The starting design was a 78-residue helical minibinder aimed at the ribonuclease P protein component of Parcubacteria group bacterium ADurb.Bin016. Every structure and binding outcome described here was predicted by computation, and none was measured.

Starting design: DEEDEEERKEDMKALVAFFLASLKNFKSPTAVAKDVVDIFKDDGVSPKEMIKLLEEMAKESDSPLAEEILEALRKMLA

Target: MLKKQYHLTKKKDFNRLFKAAETKYYGKLIGVRVVTNGLNYNRFGFIVSRRYCRLATERNLIKRRLASIVKENLCKMVKGYDIVIVVIAPYSLLKFDDLQQELIKAWKKLKLIV

The predicted pose of the binder on its target:
Amino acid sequence: MLKKQYHLTKKKDFNRLFKAAETKYYGKLIGVRVVTNGLNYNRFGFIVSRRYCRLATERNLIKRRLASIVKENLCKMVKGYDIVIVVIAPYSLLKFDDLQQELIKAWKKLKLIV
Amino acid sequence: DEEDEEERKEDMKALVAFFLASLKNFKSPTAVAKDVVDIFKDDGVSPKEMIKLLEEMAKESDSPLAEEILEALRKMLA
Repeated sequence: MLKKQYHLTKKKDFNRLFKAAETKYYGKLIGVRVVTNGLNYNRFGFIVSRRYCRLATERNLIKRRLASIVKENLCKMVKGYDIVIVVIAPYSLLKFDDLQQELIKAWKKLKLIV
Repeated sequence: DEEDEEERKEDMKALVAFFLASLKNFKSPTAVAKDVVDIFKDDGVSPKEMIKLLEEMAKESDSPLAEEILEALRKMLA
């Protein structure tokens, strides 16, 4: 499980996310927004709305999948960023391997992984 | 259950903010306004609350397109 210190608090970080006014990656399954945080580690937010995942169990499952992918790659990532991952595809398309491939592609494009 | 409801509403707002931030390079203001209305409707947000929330979000945004989206939304919800 991804440790608590690596999670964003959505209320305050939501305002920073909106004020940044930039989407850094816009793919088929996910979007990614990134801002610097001034810390020696990254923090992650996972946005899974009812529009794409109708059931609470679905939303929780997808958030767990995203957190697992982050945990597997955490040591390889560039530090000092708040990173929000937004699901933009329906639940039926959100298989673990497909999410992993797109997240790694996004992080490479954003120069968050070498 | 009430914690899930709060989390769901925050995720809905974050998705709206994401689409607003993506607008100028992806869709027209009218098309994004339609997507935003659908996001709000899926979460049961009333038209009055939609306008109020978007006005607050636009006020905090540096995006010049936020006002165009608000205008489109007001017309759609009139």

Helix 1 of the binder supplied most of the interface. Its Glu7 and Asp11 formed salt bridges with target Lys63, and its Leu15 rested on the target loop carrying Ser49, Arg51 and Tyr52. Binder Phe18 lay across the target's strands and adjoining loops, touching Thr23, Tyr26, Gly31, Arg33, Val86 and Ile88. From helix 2, binder Asp38, Ile39 and Asp42 gathered around target Arg51.

## Step 1: E10Q+A14G

Judging by the prediction, E10Q+A14G made the binder superior to the starting design. In helix 1, binder Glu10 had only grazed target Lys11, whereas the neutral Gln10 settled against target Phe14. Binder Ala14 had leaned on target Ile47, and the smaller Gly14 just brushed Ile47 and target Phe18. Binder Arg8 also lost its like-charge contact with target Arg59. The helix may have seated more comfortably, though neither mutation was tested alone. This variant became the template.

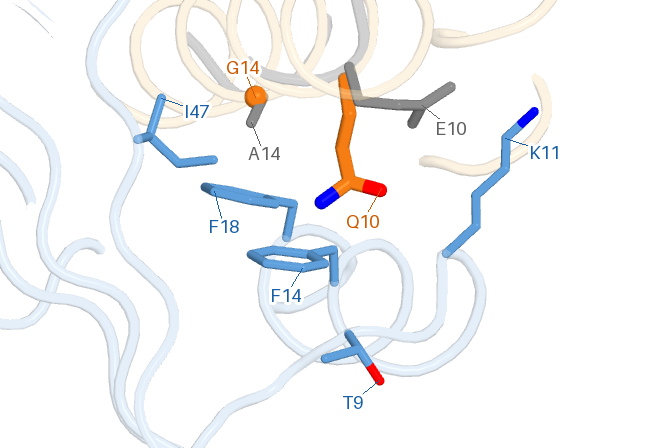
E10Q+A14G near target Lys11, Phe14, Phe18 and Ile47, with old side chains gray, new ones orange and target residues blue. Each close-up shows one of several predicted models, with close polar atoms joined by dashes; some don't hold up in repeat predictions, and the text doesn't count them.

## Step 2: K24R+E60R

When K24R+E60R was modeled, the complex was severely destabilized, and the binder had no reliable placement. Binder Lys24 had made no lasting target contact, while Glu60 in helix 3 had skimmed target Asn15 and Lys19. Putting a positive charge near that lysine could have been repulsive, but such light contacts hardly explained so large a loss.

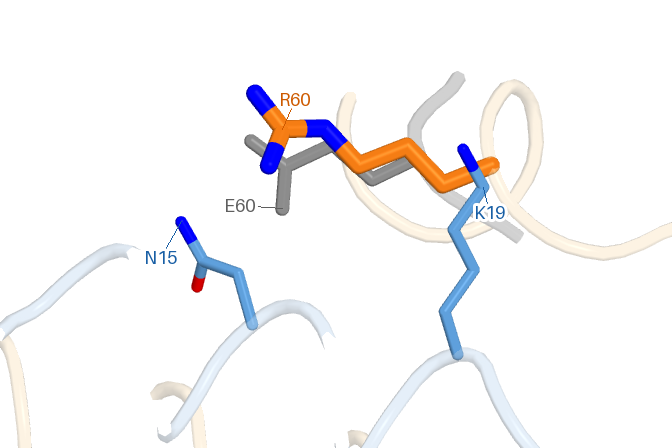
E60R beside target Asn15 and Lys19.

## Step 3: R8M+I39T

The binder with R8M+I39T was predicted to underperform the template badly, with no convincing docked structure. Binder Arg8 had lain against target Arg50 despite their like charges, and Ile39 against target Arg51. Arginine has a nonpolar stem that isoleucine can cover, so the smaller, more polar threonine may have given too little support. A contribution from Met8 could not be excluded.

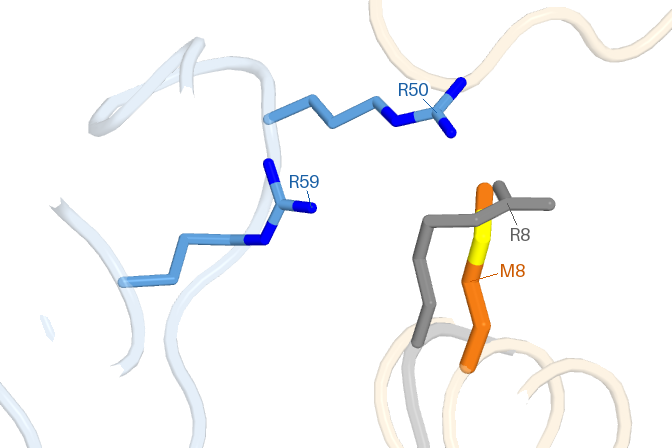
R8M beside target Arg50 and Arg59.

## Step 4: F18E+N25M

Introduced into this binder, F18E+N25M was a major setback for predicted binding, leaving the pose unresolved. Binder Asn25 had no persistent contact, but binder Phe18 had covered a broad patch including target Tyr26, Val86 and Ile88. Glutamate there would replace an aromatic ring with a charge that is costly to bury, making it the likelier cause.

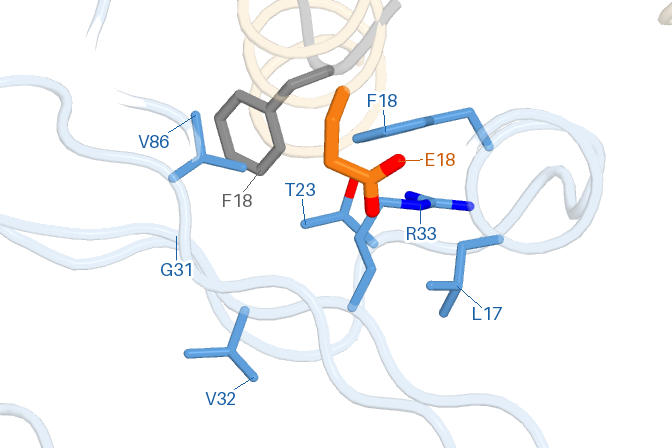
F18E, laid onto the earlier design's pose, among target Phe18, Thr23, Gly31, Arg33 and Val86.

## Step 5: L15N+I39Q

Relative to the template, L15N+I39Q seemed to strongly disfavor complex formation in the model, which found no dependable pose. Binder Leu15 had nestled against target Ser49, Arg51 and Tyr52, with binder Ile39 also touching Arg51. Two polar amides probably could not replace the hydrophobic packing on this loop, although their separate effects were unknown.

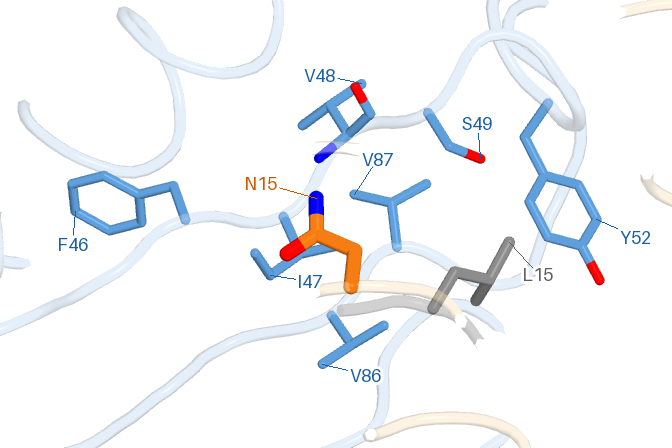
L15N, laid onto the earlier design's pose, near target Ile47, Val48, Ser49 and Tyr52.

## Step 6: I39S+D43R

As modeled, I39S+D43R made the binder far inferior to the template, and its position on the target became uncertain. Serine removed most of the side chain that binder Ile39 had held against target Arg51. Binder Asp43 had been just within reach of target Arg50, so Arg43 also brought positive charge toward an already basic loop. Either could have been damaging.

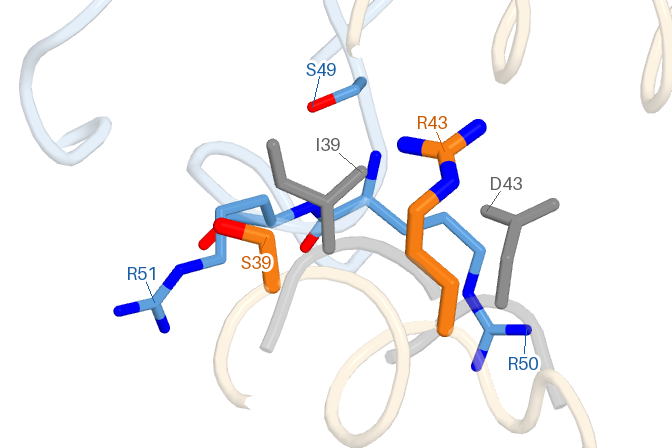
I39S+D43R, laid onto the earlier design's pose, beside target Ser49, Arg50 and Arg51.

## Step 7: L15D+K24F

When L15D+K24F was modeled, the complex was greatly destabilized and had no trustworthy arrangement. Binder Lys24 had no regular partner to lose, whereas Leu15 had fitted against target Ser49, Arg51 and Tyr52. Like asparagine before it, aspartate probably lacked the nonpolar surface this site needed, even with a positive arginine nearby.

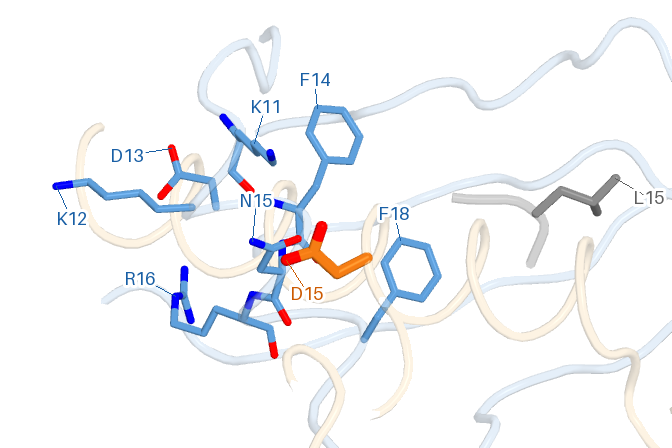
L15D, laid onto the earlier design's pose, with target Lys11, Phe14, Asn15 and Phe18.

## Step 8: R8L+K24R

The binder with R8L+K24R was predicted to match the template, which was kept. Binder Leu8 lay against target Arg50 and Arg59 without the charge clash of Arg8, while Arg24, like Lys24, found no stable partner. Tolerance of this pair pointed suspicion toward E60R in step 2 and I39T in step 3, without proving either responsible.

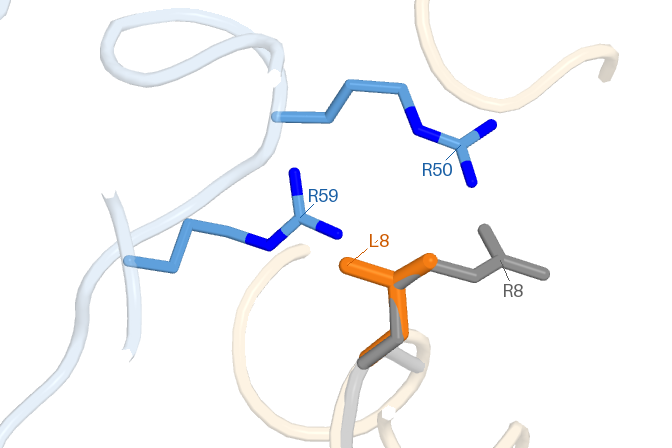
R8L beside target Arg50 and Arg59.

## Step 9: R8A

R8A was a neutral change for predicted binding and was not retained. Binder Ala8 only skimmed target Arg50 and Arg59. Salt bridges appeared from binder Asp4 to target Arg59 and from binder Glu5 and Asp43 to target Arg50, but binder Gln10 left target Phe14. These shifts may have offset one another, and position 8 apparently did not need a large side chain.

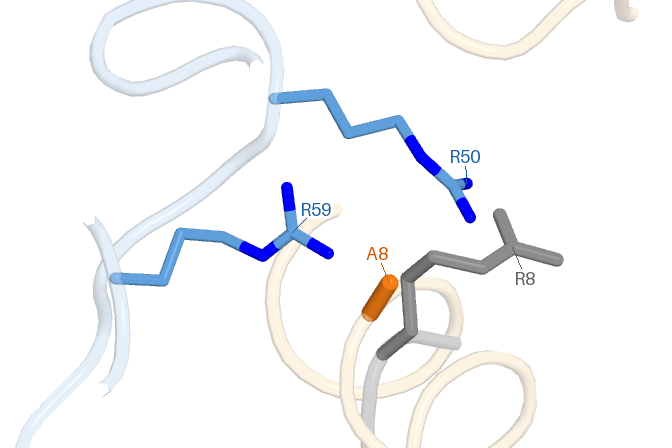
R8A beside target Arg50 and Arg59.

## Step 10: D35E

Relative to the template, D35E seemed to favor complex formation in the prediction. Binder Asp35 in helix 2 had made no consistent contact, while Glu35, one carbon longer, just reached target Arg51. Binder Ser22 also gained a hydrogen bond to target Thr23. Bringing an acid closer to the basic loop plausibly helped, though the direct contact was faint. D35E joined the template.

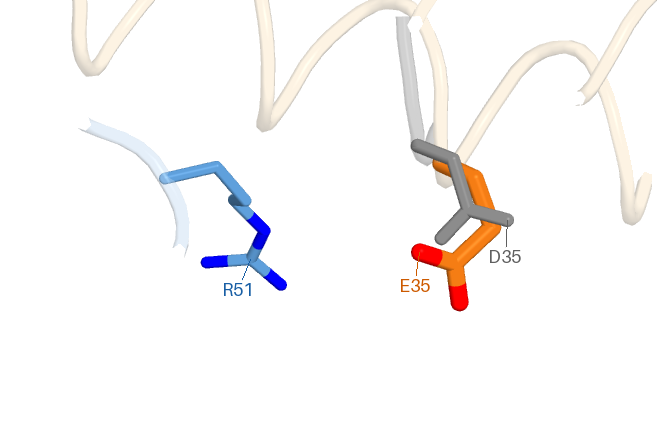
D35E beside target Arg51.

## Step 11: E7P+N25F

In predicted binding, E7P+N25F left the binder much inferior to the template, without a credible pose. Binder Glu7 had formed a salt bridge with target Lys63, and Asn25 had by now come to rest on target Tyr26. Proline removed the charge and could have distorted helix 1, while phenylalanine might have crowded the tyrosine. The two effects could not be separated.

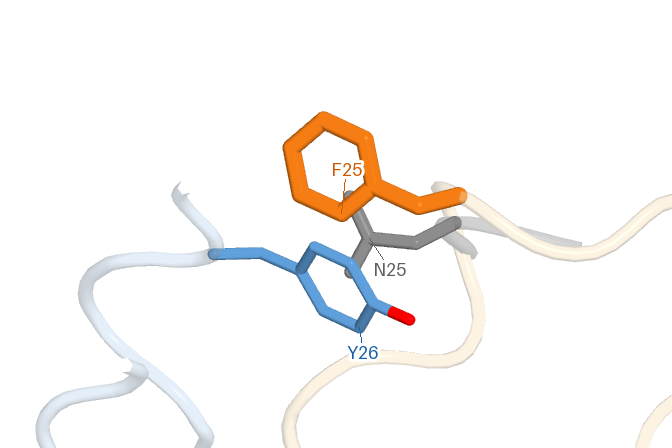
N25F, laid onto the earlier design's pose, beside target Tyr26.

## Step 12: E6Q

When E6Q was modeled, the complex was essentially unaffected, and the template stayed. Binder Glu6 had formed a salt bridge with target Lys11, whereas Gln6 held no regular contact. This pairing near the start of helix 1 probably added little, as is common for salt bridges exposed to water.

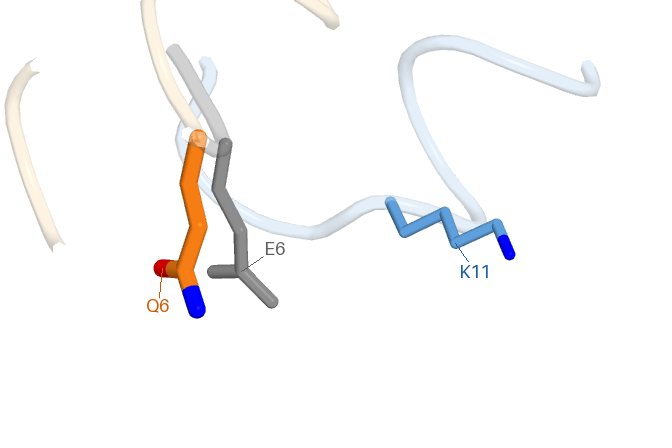
E6Q beside target Lys11.

## Step 13: D1G+D42A

The binder with D1G+D42A was predicted to outbind the template. Neither Asp1 nor Gly1 engaged the target. Binder Asp42 had formed salt bridges with target Arg51 and Arg54, and Ala42 gave these up while fitting against Arg50 and Arg51. A small, helix-favoring side chain may have suited this spot better than a charge, although D42A was never tested alone. Both mutations entered the template.

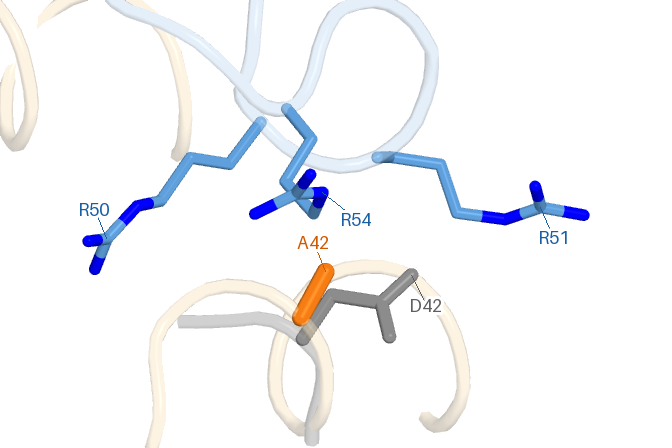
D42A beside target Arg50, Arg51 and Arg54.

## Step 14: D11Q+F18I

Introduced into this binder, D11Q+F18I was a severe setback for modeled binding, and no well-defined complex emerged. Binder Asp11 had sat against target Ile47, Val48 and Ser49 while pairing with Lys63, a salt bridge glutamine cannot make. Isoleucine kept binder position 18 hydrophobic but lacked the flat ring that had spanned the target's strands. Either loss might have been enough.

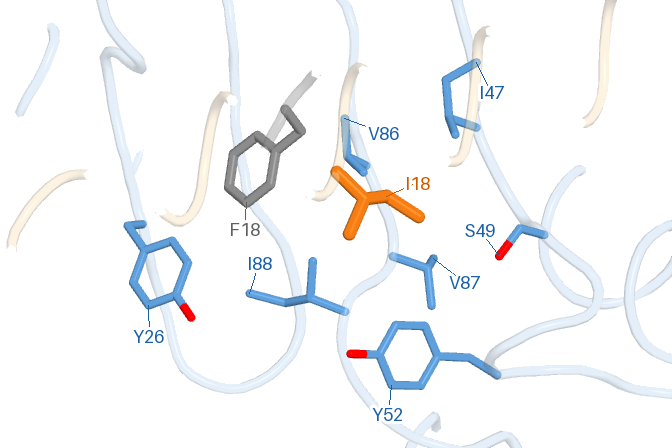
F18I, laid onto the earlier design's pose, near target Tyr26, Ile47, Val86 and Ile88.

## Step 15: F19R

F19R seemed to leave predicted complex formation unchanged and was not adopted. Binder Phe19 had leaned on target Tyr26. Arg19 hydrogen-bonded to target Tyr26 and Tyr52 and touched Ile88, while binder Asp38 lost its salt bridge to target Arg51. The new polar contacts may simply have compensated for what was lost.

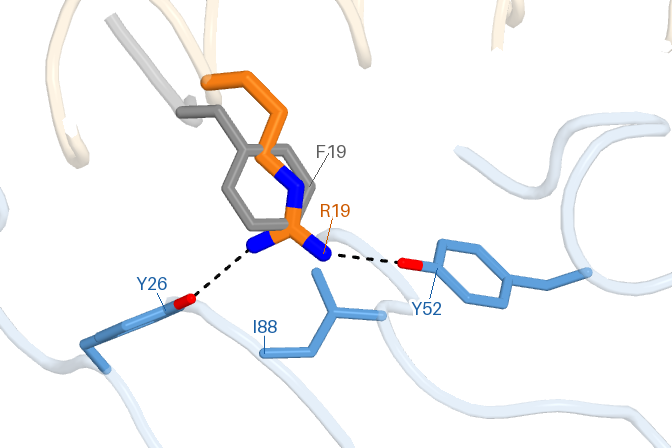
F19R among target Tyr26, Tyr52 and Ile88.

## Step 16: D38Q+E60D

By the prediction, D38Q+E60D left the binder on par with the template, which stood. Binder Gln38 stayed against target Arg51 without the salt bridge of Asp38, and binder Glu35 formed one instead, suggesting that the two acids could cover for each other. Binder Asp60 made fuller contact with target Lys19 than Glu60 had, with no evident net benefit.

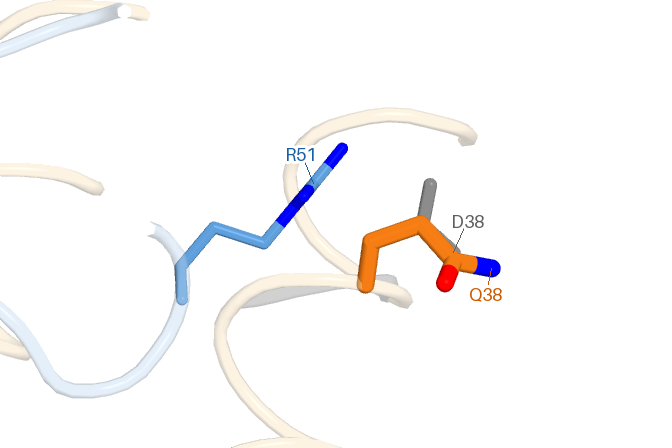
D38Q beside target Arg51.

## Step 17: F19Q+E60Q

When F19Q+E60Q was modeled, the complex was about as stable as before, so the template was kept. Binder Gln19 preserved the packing of Phe19 on target Tyr26 and added a hydrogen bond to it. Gln60, like Glu60, only grazed target Lys19, and binder Glu35 gained bonds to target Arg51 and Tyr52. Neither the ring at 19 nor the charge at 60 appeared essential.

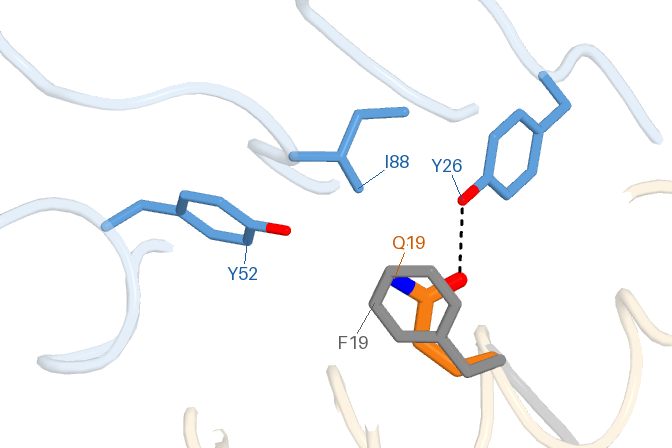
F19Q near target Tyr26, Tyr52 and Ile88.

## Step 18: A21S+D62E

The binder with A21S+D62E was expected to match the template and was not carried forward. Binder Ala21 had lightly touched target Glu22, Thr23 and Arg33, whereas Ser21 hydrogen-bonded to Arg33. In a binder loop, Glu62 just reached target Lys19, where Asp62 had no lasting contact. The new hydrogen bonding may have done little more than replace bonds to water.

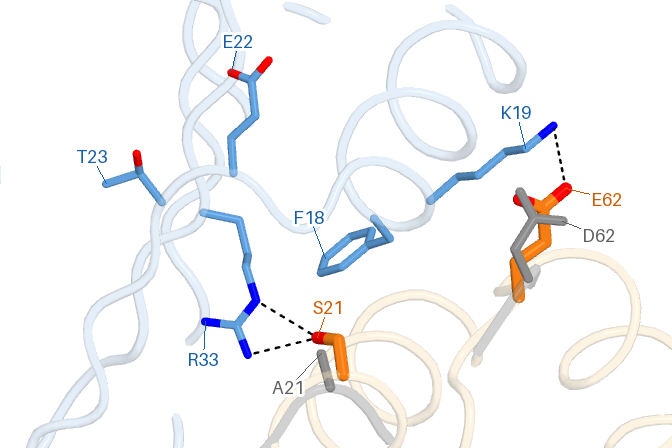
A21S+D62E near target Lys19, Glu22, Thr23 and Arg33.

## Step 19: E3N+D38N

E3N+D38N was a neutral change for computed binding, and the template remained. Binder position 3 stayed clear of the target with either side chain. Asn38 kept the packing of Asp38 on target Arg51 but lost the salt bridge, which binder Glu35 again took over, as in step 16.

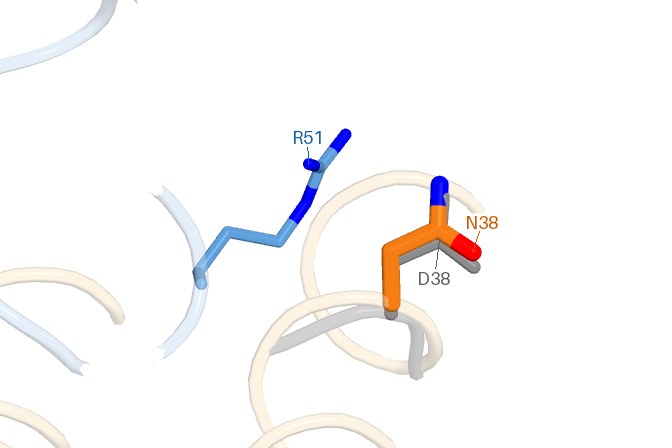
D38N beside target Arg51.

## The resulting design

The best design was the template from step 13, carrying D1G+E10Q+A14G+D35E+D42A. It was predicted to bind far better than the starting design, and its interface was modeled with confidence.

Final design: GEEDEEERKQDMKGLVAFFLASLKNFKSPTAVAKEVVDIFKADGVSPKEMIKLLEEMAKESDSPLAEEILEALRKMLA

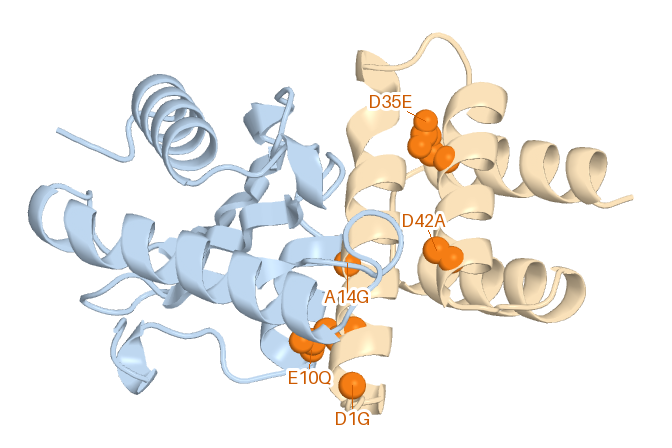
The whole final complex, with the target pale blue, the binder pale orange and side chains that differ from the start as orange spheres.

## What this target wants

The predictions favored a hydrophobic core supported by well-placed acids. On the binder, that meant the aromatic Phe18 over target Tyr26, Val86 and Ile88, Leu15 against target Ser49, Arg51 and Tyr52, and Ile39 on target Arg51, with acidic Glu7 and Asp11 facing target Lys63. Every variant altering one of these five fared far worse, although each carried a second mutation, so their individual importance remained an inference.

Around that core, the models favored binder Gln10 together with Gly14, a longer acid at 35 near target Arg51, and a small Ala42, tested alongside Gly1. More salt bridges did not reliably help, even on this basic surface. Binder positions 6, 8, 19, 21 and 38 accepted some substitutions without a predicted gain, with Glu35 apparently standing in when position 38 lost its charge.

The predictions argued against polar replacements at binder positions 15, 18 and 39 and, more tentatively, against losing the ring at 18 or the acid at 11, placing proline in helix 1, or adding arginine at 43 or 60, close to the target's own positive charges.